# Designing a minibinder for an L,D-transpeptidase domain

A tryptophan, with its broad aromatic ring, marks the site on our target, an L,D-TPase catalytic domain-containing protein from the Microgenomates group. Structures and binding outcomes here are all computed from models, not measured.

Target sequence: MQVLISSGKWGRTPTGDFTIWTKLRSTRMSGGRGSDYYNLPNVPFVMFFSNADVPATSGFSFHGTYWHNNFGYPMSHGCINMRITDAEKLYNWAENAAVTIYDN

Starting 92-residue minibinder: QNPPGTPELPLLAGNIRVRLIPLSSSGSAEAAAAAANLRRQRRFIRFLVATLRRRYGDRGDFSYDPERNDLSGPDADEVLRIMRDFLAYLRQ

Every mutation is in the binder. Each trial is built on and compared with the baseline, the best design so far.

## Trial 1: R68→E

Binder loop residue R68 sits near another positive charge, target R25. Is the R68→E variant predicted to bind worse?

Result: Yes, far worse. No reliable pose emerges. Opposite charges should attract, so the contacts leave this unexplained.

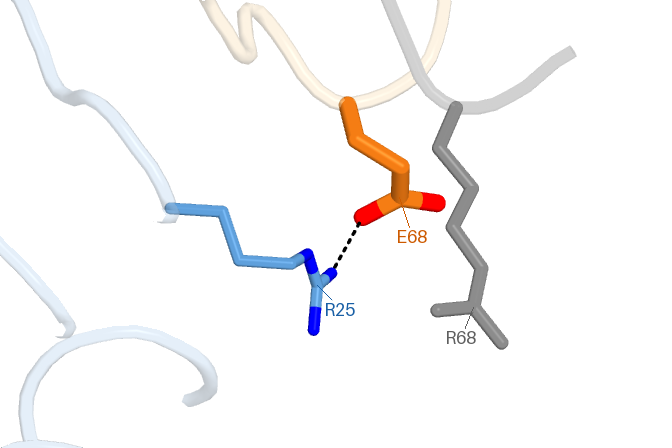
R68→E beside target R25, with the old side chain gray, the new one orange and target residues blue. Only one of the repeated predictions is pictured each time, with dashes for its possible hydrogen bonds; the text counts only contacts that most of the models share.

## Trial 2: A13→R + N37→Q + Q41→F + M83→F

Loop residue A13 grazes the target. In the helices, N37 hydrogen-bonds to target I20's backbone, while Q41 and M83 both lie against target W21. Predicted gain, loss or no change?

Result: A large loss. R13 adds backbone bonds and both phenylalanines reach target W21, but Q37 loses its bond and the binder shifts. The extra bulk may fit poorly.

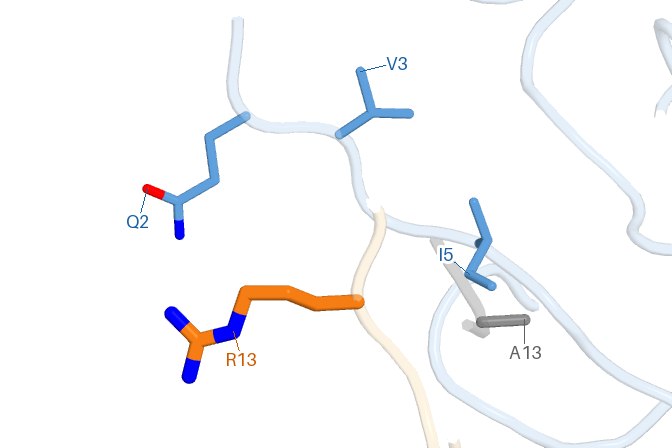
A13→R with target Q2, V3 and I5, the old binder overlaid on the new pose.

## Trial 3: L71→P

L71, in strand 3, rests on target L24 and pairs with target R25's backbone. How is predicted binding affected?

Result: Very negatively. The model finds no convincing pose. Proline lacks a backbone NH, which probably spoils the strand pairing.

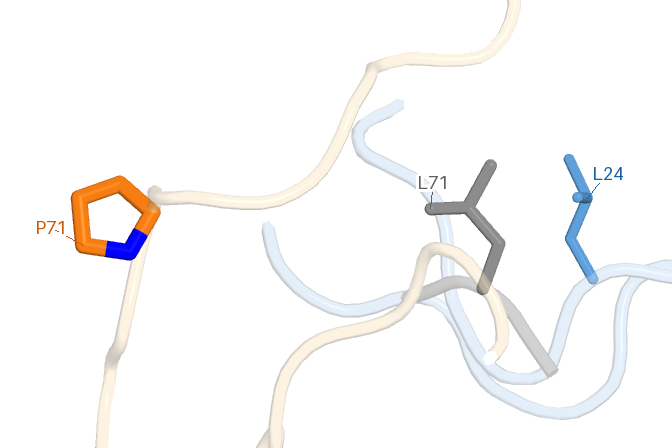
L71→P near target L24, overlaid on the earlier pose.

## Trial 4: N2→M + N15→M + R17→A + R68→L

N2 has no lasting contact. N15 and R17 touch target Y102 and bond to the target's backbone, and R68 neighbors target R25. Is this set likely to make the binder stickier?

Result: No, likely unchanged, so the baseline stays. M15 packs more widely and A17 loses its packing, but both keep their backbone bonds, which may matter more here.

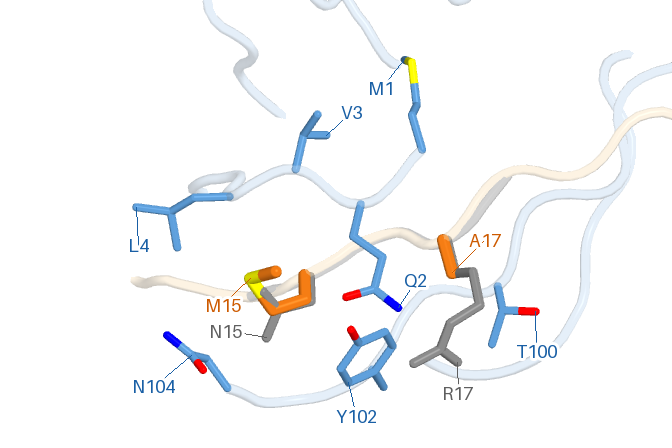
N15→M + R17→A with target residues including T100, Y102 and N104.

## Trial 5: L12→M + P74→R + L80→E + F86→V

L12 brushes the target and F86 makes no stable contact. P74 touches target L24 and R28, while L80, in helix 2, covers target F48 and G59. What consequence is predicted for binding?

Result: Binding becomes much weaker, with no dependable pose. Burying a charge against target F48 is a plausible cause, though four mutations share the blame.

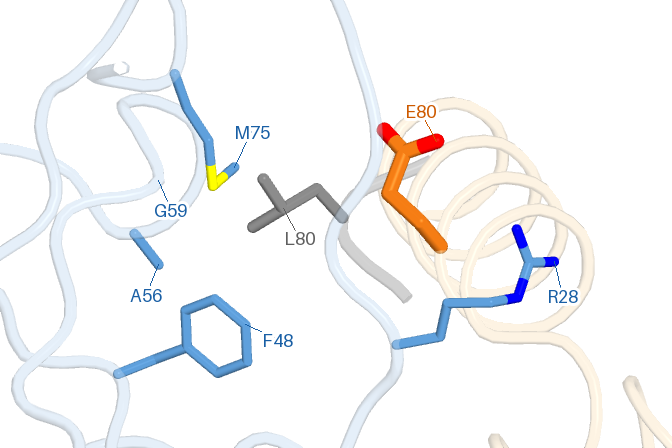
L80→E near target F48 and G59, overlaid on the earlier pose.

## Trial 6: R17→M + V18→M + N37→V + P74→N

In strand 1, R17 pairs with target T100 and V18 nestles against target M1, L90 and V99. N37 and P74 bond to the target's backbone. Is this variant expected to bind worse?

Result: Yes, worse. Strand 1 slides two residues along the target, pairing M17 with target Y102. The hydrogen bonds at binder positions 37 and 74 disappear, perhaps explaining the cost.

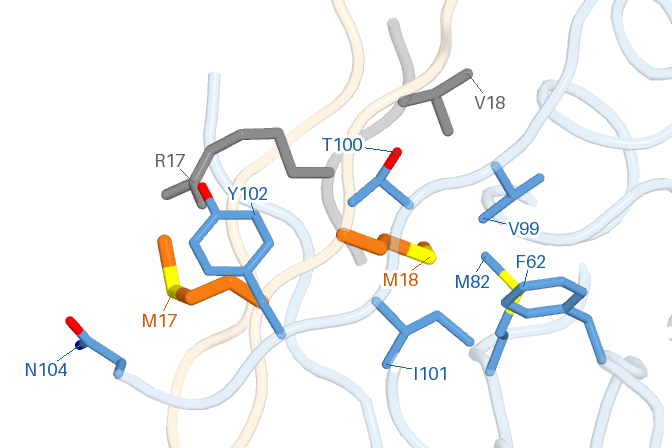
V18→M + R17→M near target F62 and Y102, the old binder overlaid on the new pose.

## Trial 7: P10→V + L23→A + A34→V + L71→I

P10 and A34 only skim the target. L23 leans on target N96, and L71 on target L24. Gain, loss or no change in the prediction?

Result: Essentially no change, and the baseline stays. The pose shifts, and packing is lost at binder positions 23 and 71 but gained in strand 1. Unlike proline, I71 keeps the backbone bond, suggesting that this bond is what counts.

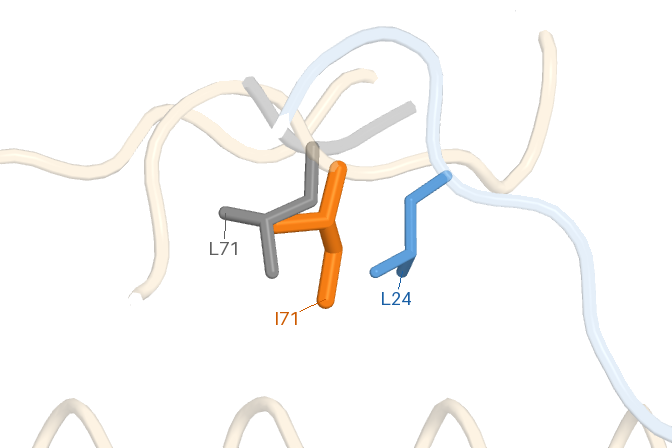
L71→I beside target L24.

## Trial 8: R68→Q

Binder R68 still faces the like charge of target R25. How does a neutral amide affect modelled binding?

Result: Positively, and R68→Q joins the baseline. Q68 makes no lasting contact, so relief from repulsion may help. That cannot be the whole story, since glutamate fares badly and leucine, among other mutations, brings no gain.

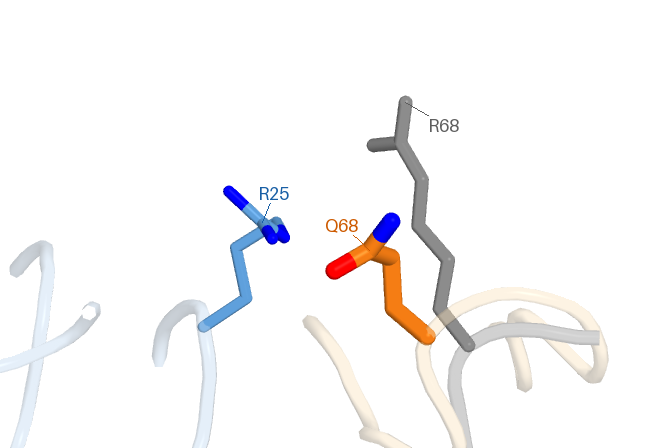
R68→Q beside target R25.

## Trial 9: M83→R

M83, in helix 2, lies against target W21. Is arginine likely to make the binder stickier?

Result: No, likely about the same, so the baseline stands. R83 also packs against the ring, its long chain presumably standing in for methionine's.

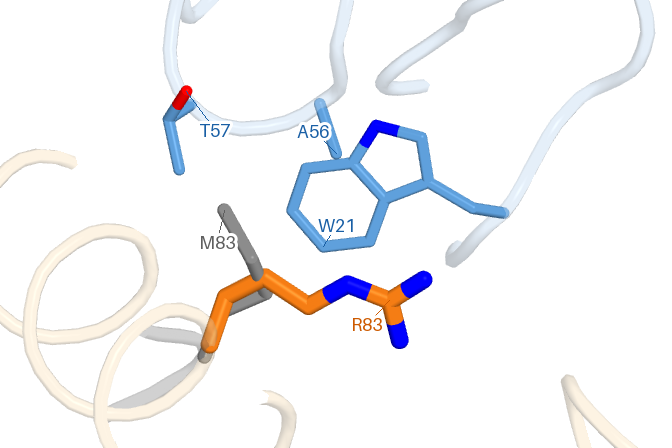
M83→R with target W21, A56 and T57.

## Trial 10: T6→D + E8→K + F44→D + L48→Y

T6, E8 and L48 contact the target little or not at all. F44, in helix 1, sits on target W21 and T22. What follows for predicted binding?

Result: Binding becomes much weaker. The pose moves and none of the new residues holds a contact. Trading an aromatic ring for a small acid beside target W21 is the likeliest cause, though it is not isolated.

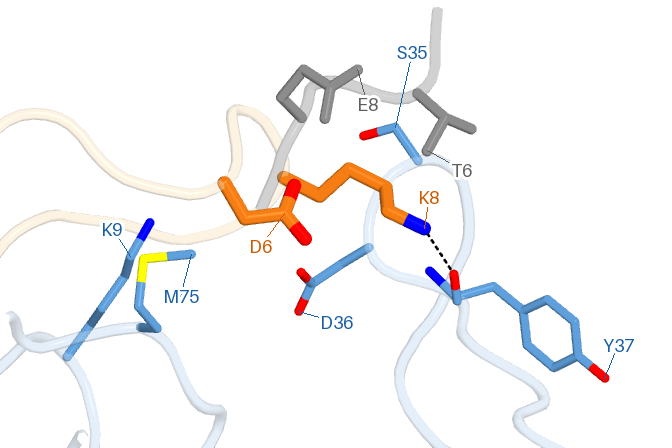
T6→D + E8→K with target K9, D36 and Y37, the old binder overlaid on the new pose.

## Trial 11: L9→N

In the current baseline, loop residue L9 packs against target F71. Is the L9→N variant predicted to bind worse?

Result: Yes, worse. The binder takes a different pose, with N9 only grazing target M1 and V3. A hydrophobic side chain seems to help anchor this loop.

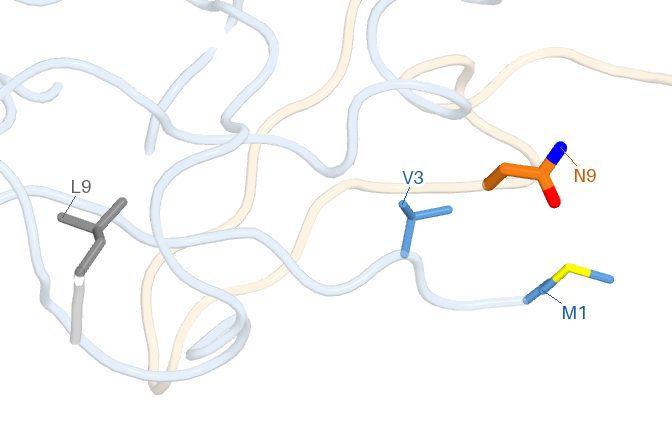
L9→N with target M1 and V3, the old binder overlaid on the new pose.

## Trial 12: L9→D + S72→P + L80→R + M83→R

L9, L80 and M83 cover target F71, F48 and W21 respectively, while S72 brushes target R25 and S26. Computed gain, loss or no change?

Result: A large loss, with no credible pose. M83→R is tolerated alone, so suspicion falls on the two charged replacements for leucine and on proline in strand 3.

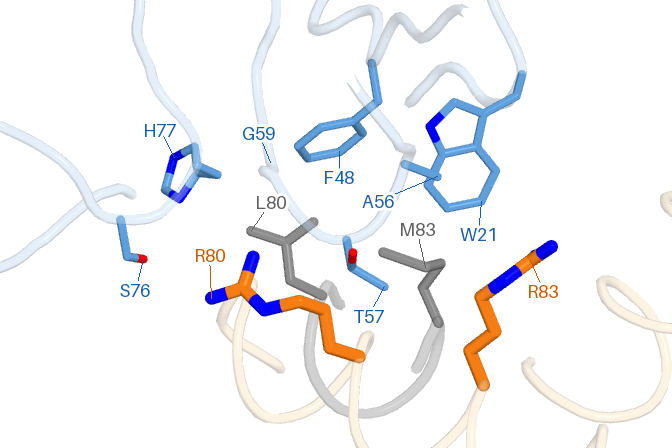
L80→R + M83→R near target W21 and F48, overlaid on the earlier pose.

## Trial 13: G14→V + V18→T + L48→K + D77→I

G14 bonds to target I5's backbone, and V18 packs among target M1, L90 and W93. L48 skims target L24, and D77 hydrogen-bonds to target S76 and H77. How is predicted binding affected?

Result: Very negatively. No pose is trustworthy. Threonine's hydroxyl may suit the oily patch poorly, but any of the four could contribute.

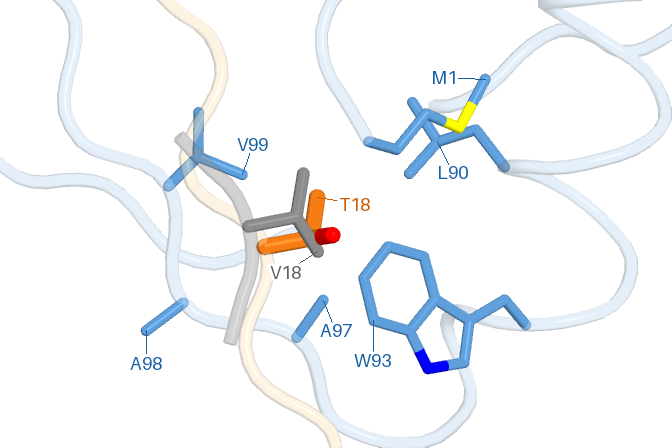
V18→T among target M1, L90, W93 and V99.

## Trial 14: E8→D + N37→D + S72→K + L87→I

Here only N37 has a firm contact, its hydrogen bond to target I20's backbone. Is the binder likely to become stickier?

Result: No, likely less sticky. D37 rests on target T19 instead, and strand 1 loses contacts. Aspartate lacks asparagine's side-chain hydrogen-bond donor, which may contribute.

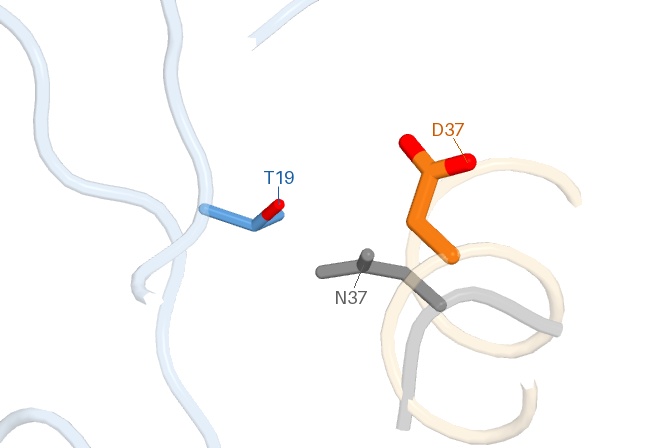
N37→D beside target T19, the old binder overlaid on the new pose.

## Trial 15: Q41→K + R42→A + F44→I + D75→E

In helix 1, Q41 bonds to the backbone of target I20 and E95, R42 forms a salt bridge with target E95, and F44 covers target W21. D75 is peripheral. What consequence is expected for binding?

Result: Binding becomes much weaker, and no pose is reliable. Changing three neighboring contacts at once probably undoes the grip around the tryptophan.

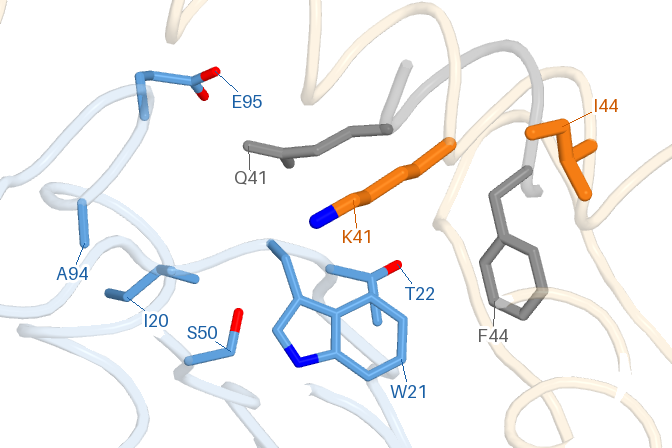
Q41→K + F44→I around target I20, W21 and E95.

## Trial 16: I21→R + S72→A + D77→R + M83→R

Binder I21 pairs with target N96, and S72 grazes target R25 and S26. D77 bonds to target S76 and H77, and M83 touches target W21. Is this variant predicted to bind worse?

Result: No, better, and all four mutations enter the baseline. Strand 1 slides, pairing binder R21 with target A98, while R77 bonds to target S30. No single mutation earns the credit. A similar slide accompanies the loss in trial 6, so sliding alone is an unlikely explanation.

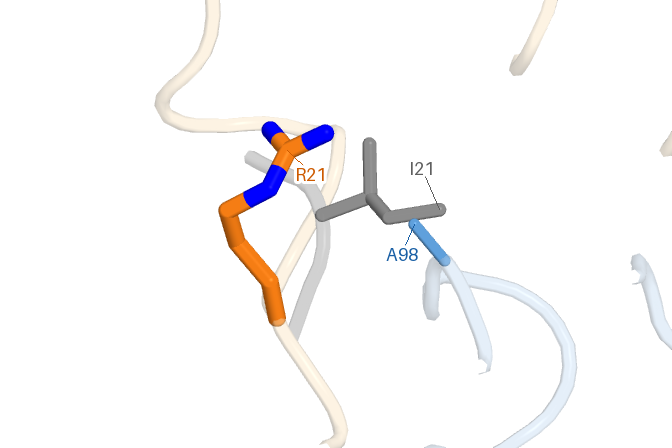
I21→R beside target A98, the old binder overlaid on the new pose.

## Trial 17: L23→R + N37→Y + G73→A + R77→M

L23 spans target N96 to A98. N37, G73 and R77 hydrogen-bond to target I20, S26 and S30 respectively. Predicted gain, loss or no change?

Result: Loss, so the baseline stays. R23 and A73 keep backbone pairing and add contacts, but Y37 and M77 give up hydrogen bonds, which may outweigh the additions.

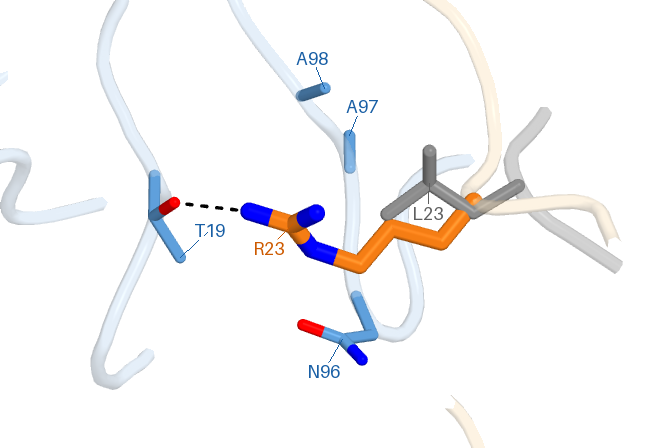
L23→R with target T19, N96, A97 and A98.

## What this target wants

The best design comes from trial 16 and carries I21→R + R68→Q + S72→A + D77→R + M83→R. It is predicted to bind far better than the start, with a confidently modelled interface.

Final sequence: QNPPGTPELPLLAGNIRVRLRPLSSSGSAEAAAAAANLRRQRRFIRFLVATLRRRYGDRGDFSYDPEQNDLAGPDAREVLRIRRDFLAYLRQ

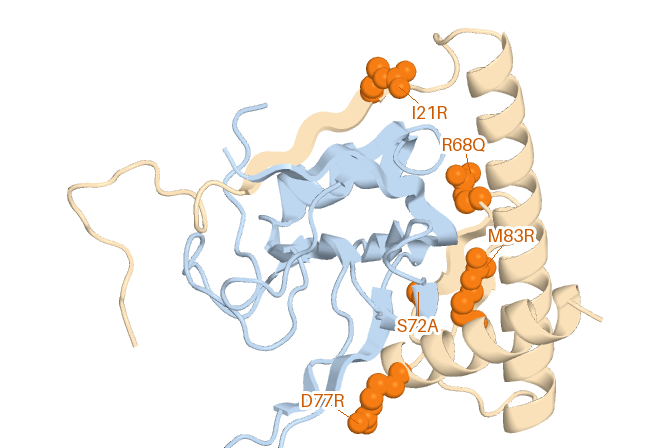
The final complex, with the target pale blue, the binder pale orange and side chains that differ from the start as orange spheres.

The predictions favor backbone pairing along two target edges. Binder residues 15 to 23 follow target N104 back to N96, and binder residues 71 to 76 follow target R25 to R28. Side chains can vary here, but proline at binder position 71 is best avoided.

They also favor keeping target W21 surrounded by binder Q41, aromatic F44 and a long methionine or arginine at 83. Hydrophobic binder residues at 18, 20 and 80 suit the patches at target F62, W93 and F48, and leucine outperforms asparagine at binder position 9.

Near target R25, the models retain the salt bridge from binder D70 and prefer glutamine at binder position 68 to either arginine or glutamate. They also favor keeping binder N37, with its bond to target I20, and avoiding charges at binder positions 44 and 80, although that evidence comes only from combined mutations.